Engineer: How does a small helical binder cover a surface where aromatic and aliphatic side chains lie among polar and charged ones? The site is on bacterial ribosomal RNA large subunit methyltransferase H.

Target: MLRIHYIFVGKLKTPFWRSAADHYDNRIKRWYKCRETIIRDGAGKDPSEKIAREGRAILSKITPGDLVICLDEHGRTMTSTGLAHTLQTWFEHPAKAPCFVIGGAYGLDQQVLDRADILLSLGPMTLPHELARVTLLEQLYRAGTILKKIPYHHA

Starting binder: SSLAEKIKKFLEKASKSKNPGKALEDFLKDLFKDDGLTVEDIIEVLHEFFDYFEKNYPNFSFR

Analyst: It has to bury the greasy groups without stranding the polar ones. Structures and binding outcomes here are all computed predictions, not measurements. The binder presents its second helix, third helix and tail. Each design changes the reference, meaning the best binder so far.

Engineer: What about phenylalanine 50 to asparagine with serine 61 to methionine?

Analyst: Predicted affinity falls sharply, and no reliable pose emerges. In the third helix, binder Phe50 lies against target Thr135 and Glu138, while Ser61 in the tail only grazes the target. Losing the ring may be the cost, but the changes cannot be separated.

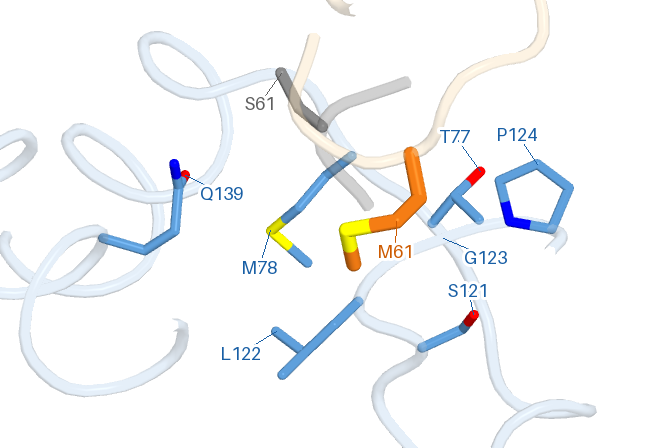
Serine 61 to methionine near target Met78, Pro124 and Gln139, with the old side chain gray, the new one orange and target residues blue. Dashes in these pictures mark polar contacts in a single prediction; the text counts only contacts that most of the models share.

Engineer: And glutamate 25 to asparagine with glutamate 54 to methionine?

Analyst: That is far inferior by the score. In the second helix, binder Asn25 keeps the hydrogen bond to target Trp17 and removes a like charge near target Glu130, but loses contact with target Pro128. In the third, Met54 cannot reproduce glutamate's hydrogen bonds to the backbone and side chain of target Ser80, a plausible cost.

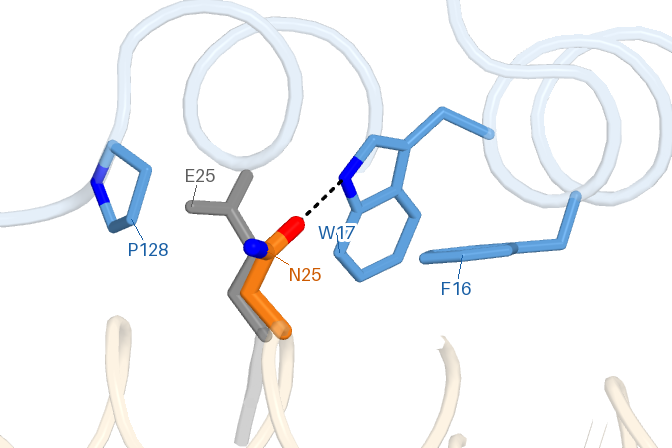
Glutamate 25 to asparagine beside target Phe16, Trp17 and Pro128.

Engineer: Leucine 46 to phenylalanine with phenylalanine 50 to glutamate?

Analyst: Predicted affinity drops steeply, leaving no trustworthy pose. Binder Leu46, in the third helix, rests against target Trp17 and Tyr24, where a ring may not fit. Glu50 would also bring a negative charge toward target Glu138.

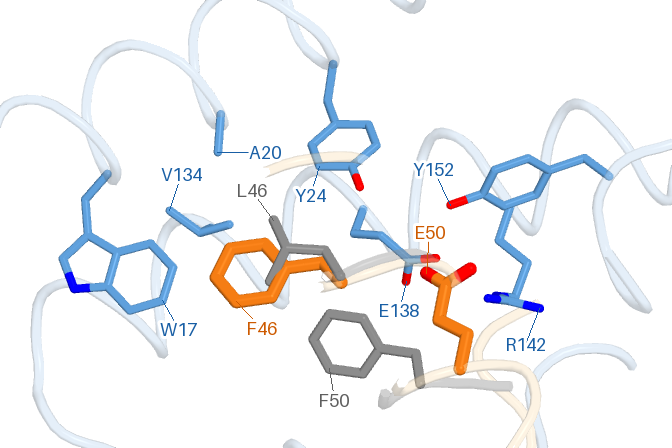
Leucine 46 to phenylalanine and phenylalanine 50 to glutamate, overlaid on the earlier pose near target Trp17, Tyr24 and Glu138.

Engineer: Glycine 21 to histidine with serine 61 to proline?

Analyst: By the score it is much inferior, and its placement is uncertain. Binder Gly21, in the second helix, skims target Met125, Leu127, Pro128 and Leu131. Histidine might crowd them, or proline might constrain the tail; the light original contacts settle neither.

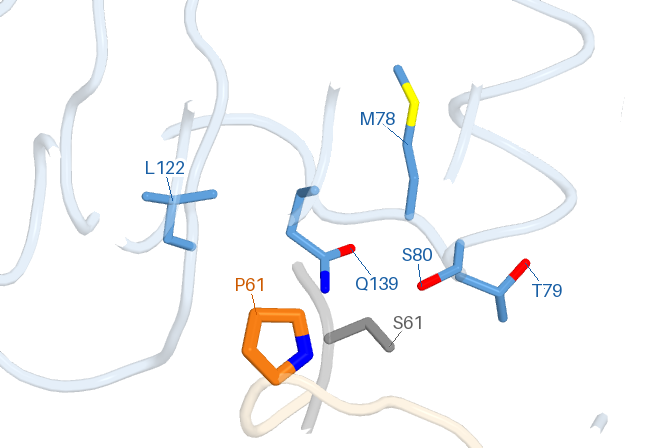
Serine 61 to proline near target Met78, Ser80 and Gln139.

Engineer: How about glutamate 25 to serine with isoleucine 43 to phenylalanine?

Analyst: There is a large fall in predicted affinity, with no dependable pose. Serine may be too short to reach target Trp17 as glutamate does. Binder Ile43 nestles against target Ala20, His23 and Tyr24, where phenylalanine may be too bulky.

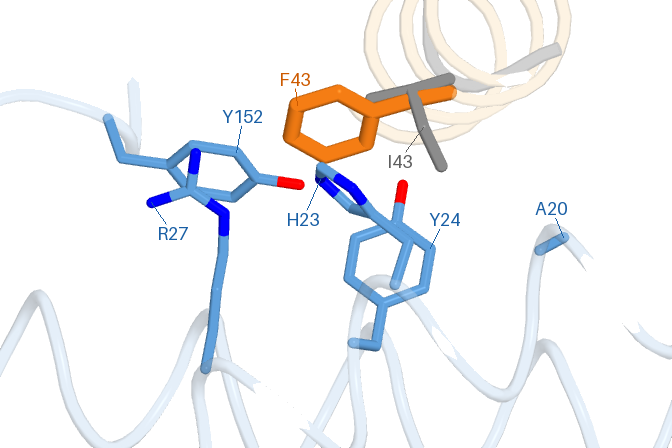
Isoleucine 43 to phenylalanine beside target Ala20, His23 and Tyr24.

Engineer: Leucine 46 to lysine with glutamate 54 to aspartate?

Analyst: This design is far inferior by the score and cannot be placed reliably. Lysine would put a charge against target Trp17 and Tyr24, where burial is probably costly. Aspartate keeps the acid but may fall short of target Ser80.

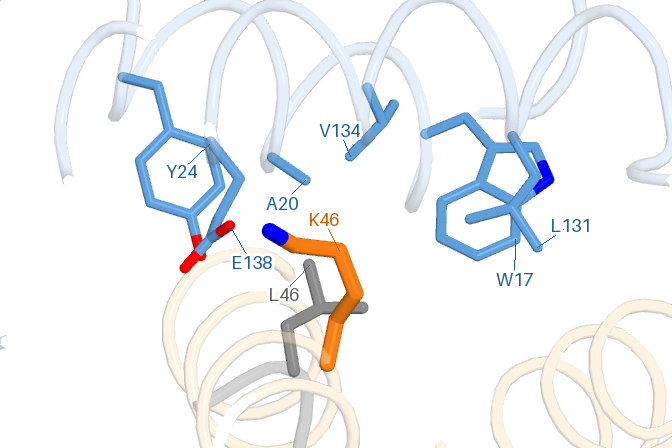
Leucine 46 to lysine, overlaid on the earlier pose near target Trp17, Tyr24 and Leu131.

Engineer: Phenylalanine 53 to tyrosine with glutamate 54 to proline?

Analyst: Predicted affinity falls. Binder Tyr53, in the third helix, touches target Met125 as phenylalanine does. Pro54 gives up the hydrogen bonds to target Ser80 and may distort the helix, making it the likelier cause.

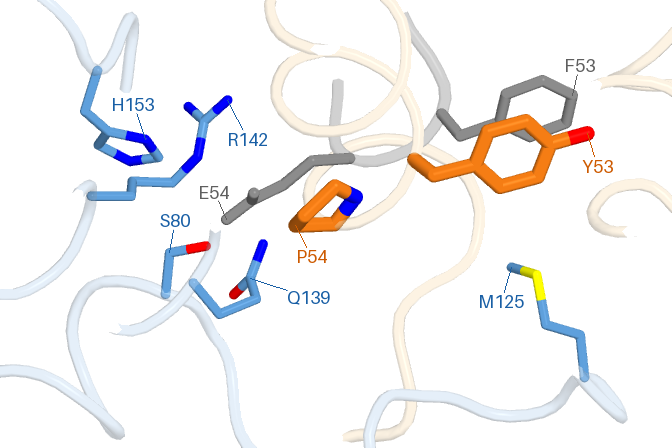
Glutamate 54 to proline and phenylalanine 53 to tyrosine near target Ser80 and Met125.

Engineer: Leucine 28 to phenylalanine with phenylalanine 60 to tryptophan?

Analyst: The score rates it inferior. In the second helix, binder Phe28 retains target Phe16 and Trp17 and adds Leu131. In the tail, Trp60 keeps target Pro124 and trades Met125 for Gly123, Leu127 and Thr135. Binder Glu54 also reaches target His153. However, binder Leu24 and Glu25 lose target Trp17, hydrogen bond included, so the extra bulk may displace more useful contacts.

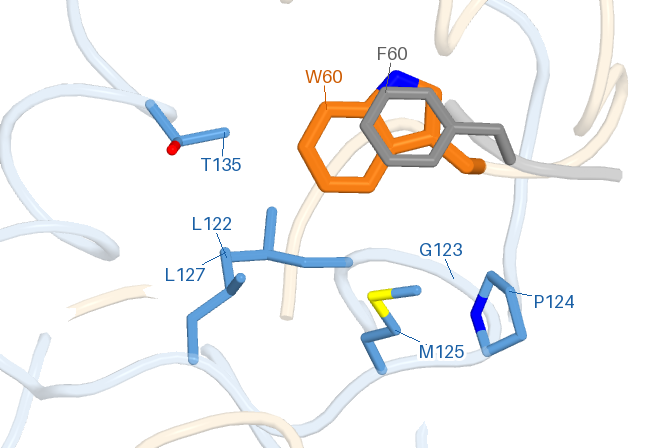
Phenylalanine 60 to tryptophan among target Gly123, Pro124, Leu127 and Thr135.

Engineer: Phenylalanine 60 to methionine with serine 61 to glycine?

Analyst: Predicted affinity is about level, so the reference stays. Binder Met60 keeps target Pro124 but releases Met125, and Gly61 only brushes the surface. Binder Phe32 also loses target Pro15. Those lost contacts appear dispensable here.

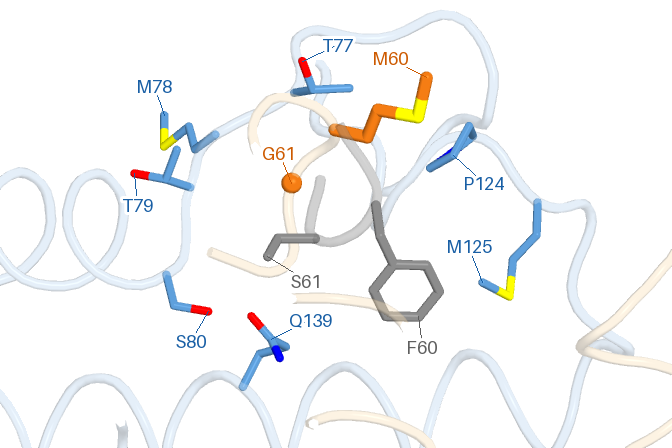
Serine 61 to glycine and phenylalanine 60 to methionine near target Met78, Pro124 and Met125.

Engineer: Leucine 24 to proline with leucine 46 to glutamate?

Analyst: Predicted affinity plunges, and the pose is unresolved. Both binder leucines lean on target Trp17, and Leu24 also meets target Leu131. Proline could break the second helix, while glutamate would bring charge into a hydrophobic patch.

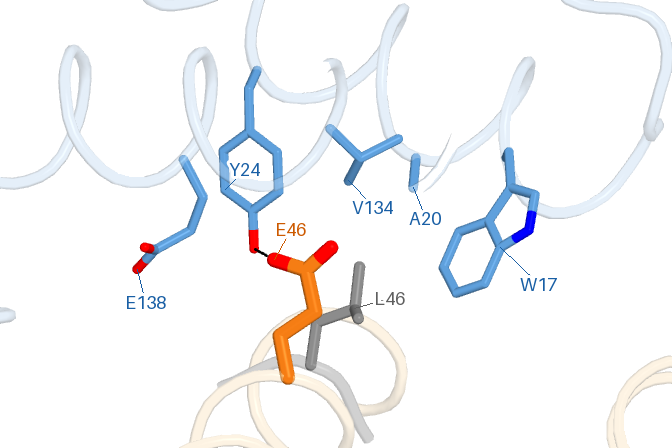
Leucine 46 to glutamate near target Trp17, Ala20 and Tyr24.

Engineer: Phenylalanine 32 to serine with leucine 46 to alanine?

Analyst: It is inferior by the score. Binder Ser32, in the second helix, keeps target Phe16 but loses Pro15, and Ala46 makes no lasting contact. The pose shifts: binder Lys29 gains target Thr14 and Trp17, and binder Val39 gains target Ala20. Meanwhile binder Leu24 loses target Trp17, Glu25 loses its hydrogen bond there, and Leu28 leaves target Phe16. Removing leucine's bulk may let the helices slip.

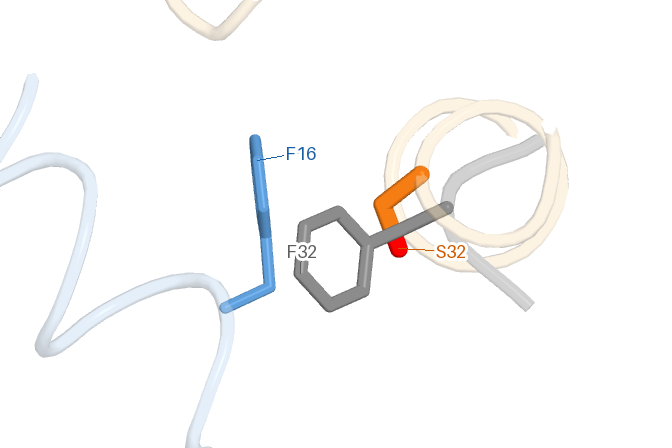
Phenylalanine 32 to serine beside target Phe16, with the old binder overlaid on the new pose.

Engineer: Leucine 28 to phenylalanine with glutamate 54 to serine?

Analyst: Predicted affinity goes down. Binder Ser54 loses the hydrogen bonds to target Ser80. Phe28 again adds target Leu131, and binder Leu24 and Glu25 again lose target Trp17, though Leu24 gains target Met125. Seeing this with different partner changes suggests that the ring at 28 disturbs its neighbors.

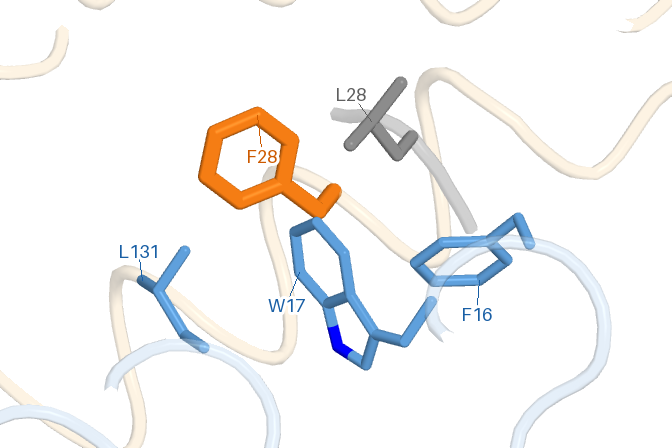
Leucine 28 to phenylalanine against target Phe16, Trp17 and Leu131.

Engineer: Glycine 21 to aspartate with glutamate 54 to lysine?

Analyst: The design is greatly inferior by the score, without a credible pose. Aspartate would add bulk and charge beside target Leu127 and Leu131. Lysine removes the acid that bonds to target Ser80 and could be repelled by target Arg142.

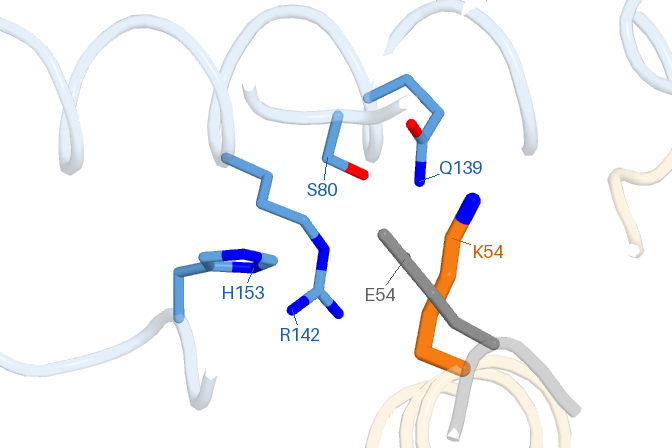
Glutamate 54 to lysine near target Ser80 and Arg142.

Engineer: Leucine 46 to alanine with aspartate 51 to lysine?

Analyst: Predicted affinity falls a long way, and no pose is dependable. Binder Asp51, in the third helix, forms a salt bridge with target Arg142 and touches target His154. Lysine would turn that attraction into repulsion. The earlier Ala46 design still finds a pose, which suggests that charge reversal adds to the damage.

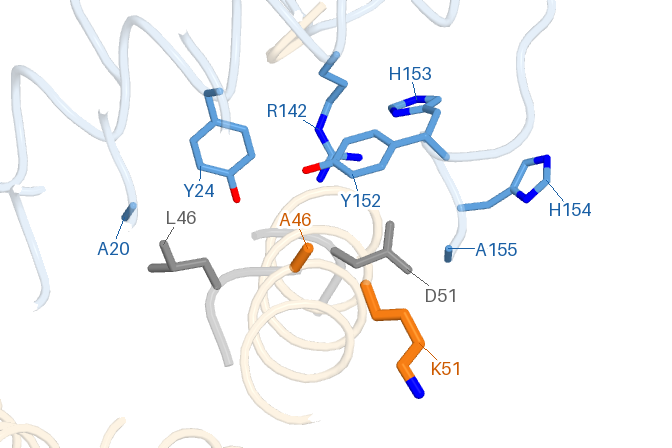
Aspartate 51 to lysine and leucine 46 to alanine, overlaid on the earlier pose near target Tyr24, Arg142 and His154.

Engineer: Leucine 28 to methionine with lysine 29 to arginine?

Analyst: Predicted affinity rises, and this becomes the reference. Binder Met28 keeps target Phe16 and Trp17, Arg29 keeps target Phe16, and binder Ile42 gains target Ala20. Flexible methionine may settle against the rings more easily, and arginine's flat end can suit an aromatic face. The contacts differ too little to credit either change.

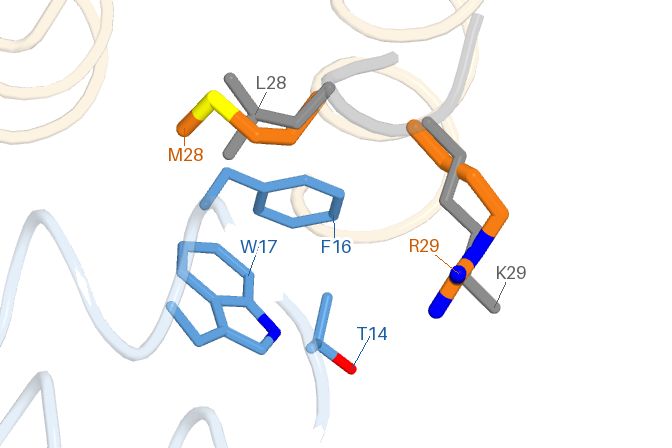
Leucine 28 to methionine and lysine 29 to arginine beside target Thr14, Phe16 and Trp17.

Engineer: With Met28 and Arg29 carried forward, what about aspartate 51 to glutamate and arginine 63 to asparagine?

Analyst: By the score they are about equal, and the reference holds. Binder Glu51 preserves the salt bridge to target Arg142 and adds target His154, which this reference lacks. Either acid seems adequate. At the binder's end, residue 63 only grazes the target in both forms.

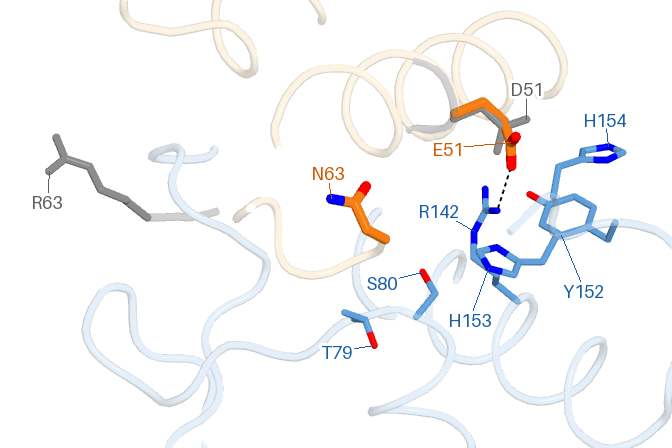
Arginine 63 to asparagine and aspartate 51 to glutamate near target Ser80, Arg142 and His154, with the old binder overlaid on the new pose.

Engineer: Phenylalanine 53 to isoleucine with arginine 63 to tyrosine?

Analyst: That proves inferior by the score. Binder residue 53 has no persistent target contact in either this design or the reference. Tyr63 gains firmer contact with target Thr77, Gly123 and Pro124, and binder Asp51 regains target His154. The contacts do not explain the decline.

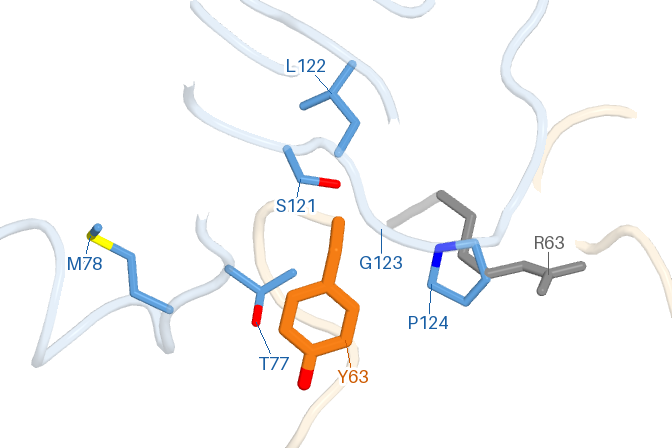
Arginine 63 to tyrosine near target Thr77, Gly123 and Pro124, with the old binder overlaid on the new pose.

Engineer: Phenylalanine 32 to glutamate with phenylalanine 50 to tyrosine?

Analyst: It is superior by the score and becomes the reference. Binder Tyr50 keeps a ring against target Thr135 and Glu138 and adds a hydrogen bond to Thr135. Glu32 retains target Phe16 while losing Pro15, and binder Leu37 joins in against target Phe16. The new hydrogen bond is an appealing explanation, but neither change appears alone.

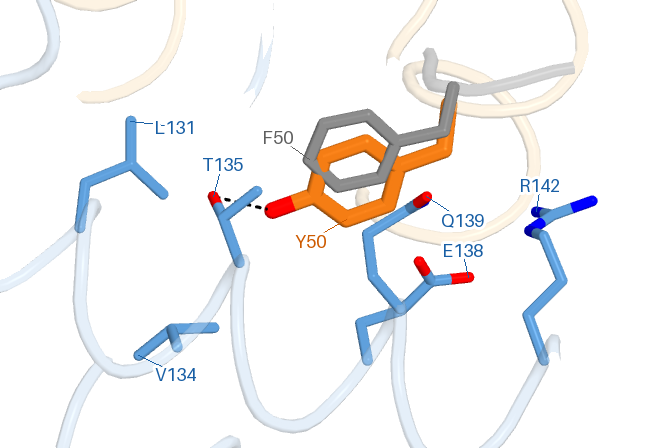
Phenylalanine 50 to tyrosine near target Thr135, Glu138 and Gln139.

Engineer: Keeping Glu32 and Tyr50 too, what of phenylalanine 62 to leucine with arginine 63 to methionine?

Analyst: Predicted affinity is essentially unchanged, so neither is kept. Binder Leu62 exchanges the ring's contacts with target Leu122, Met125 and Gln139 for a backbone hydrogen bond to target Gly123. Met63 meets target Thr135 and Gln139 in place of Thr77 and Met78. The tail seems to have comparable alternative arrangements.

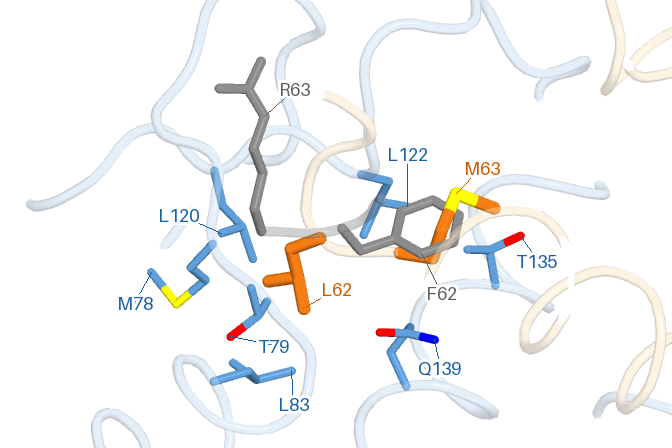
Arginine 63 to methionine and phenylalanine 62 to leucine near target Leu122, Thr135 and Gln139, with the old binder overlaid on the new pose.

Engineer: Which design is best overall?

Analyst: The one combining Met28, Arg29, Glu32 and Tyr50. It is far superior to the start by the score, and its interface is predicted with confidence.

Final binder: SSLAEKIKKFLEKASKSKNPGKALEDFMRDLEKDDGLTVEDIIEVLHEFYDYFEKNYPNFSFR

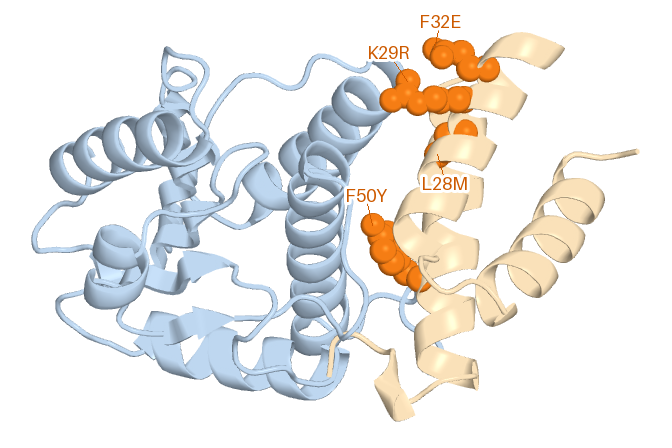
The final complex, with the target pale blue, the binder pale orange and side chains that differ from the start as orange spheres.

Engineer: What does this target want from a binder?

Analyst: Because the changes come in pairs, individual preferences are inferences. The predictions favor aliphatic side chains around target Phe16, Trp17 and Tyr24: binder Leu24, Met28, Ile42, Ile43 and Leu46, with Glu25 hydrogen bonding to target Trp17 and Arg29 against target Phe16. They favor a ring at binder position 50, with tyrosine able to bond to target Thr135, an acid at 51 for target Arg142, and glutamate at 54 for target Ser80. Binder position 32 need not be aromatic, and the tail tolerates some variation.

They disfavor rings at binder positions 28 and 43, proline within the helices, a positive charge at 51, and replacing Gly21, Leu46 or Glu54. Above all, they favor keeping the contacts around target Trp17 over adding bulk that displaces them.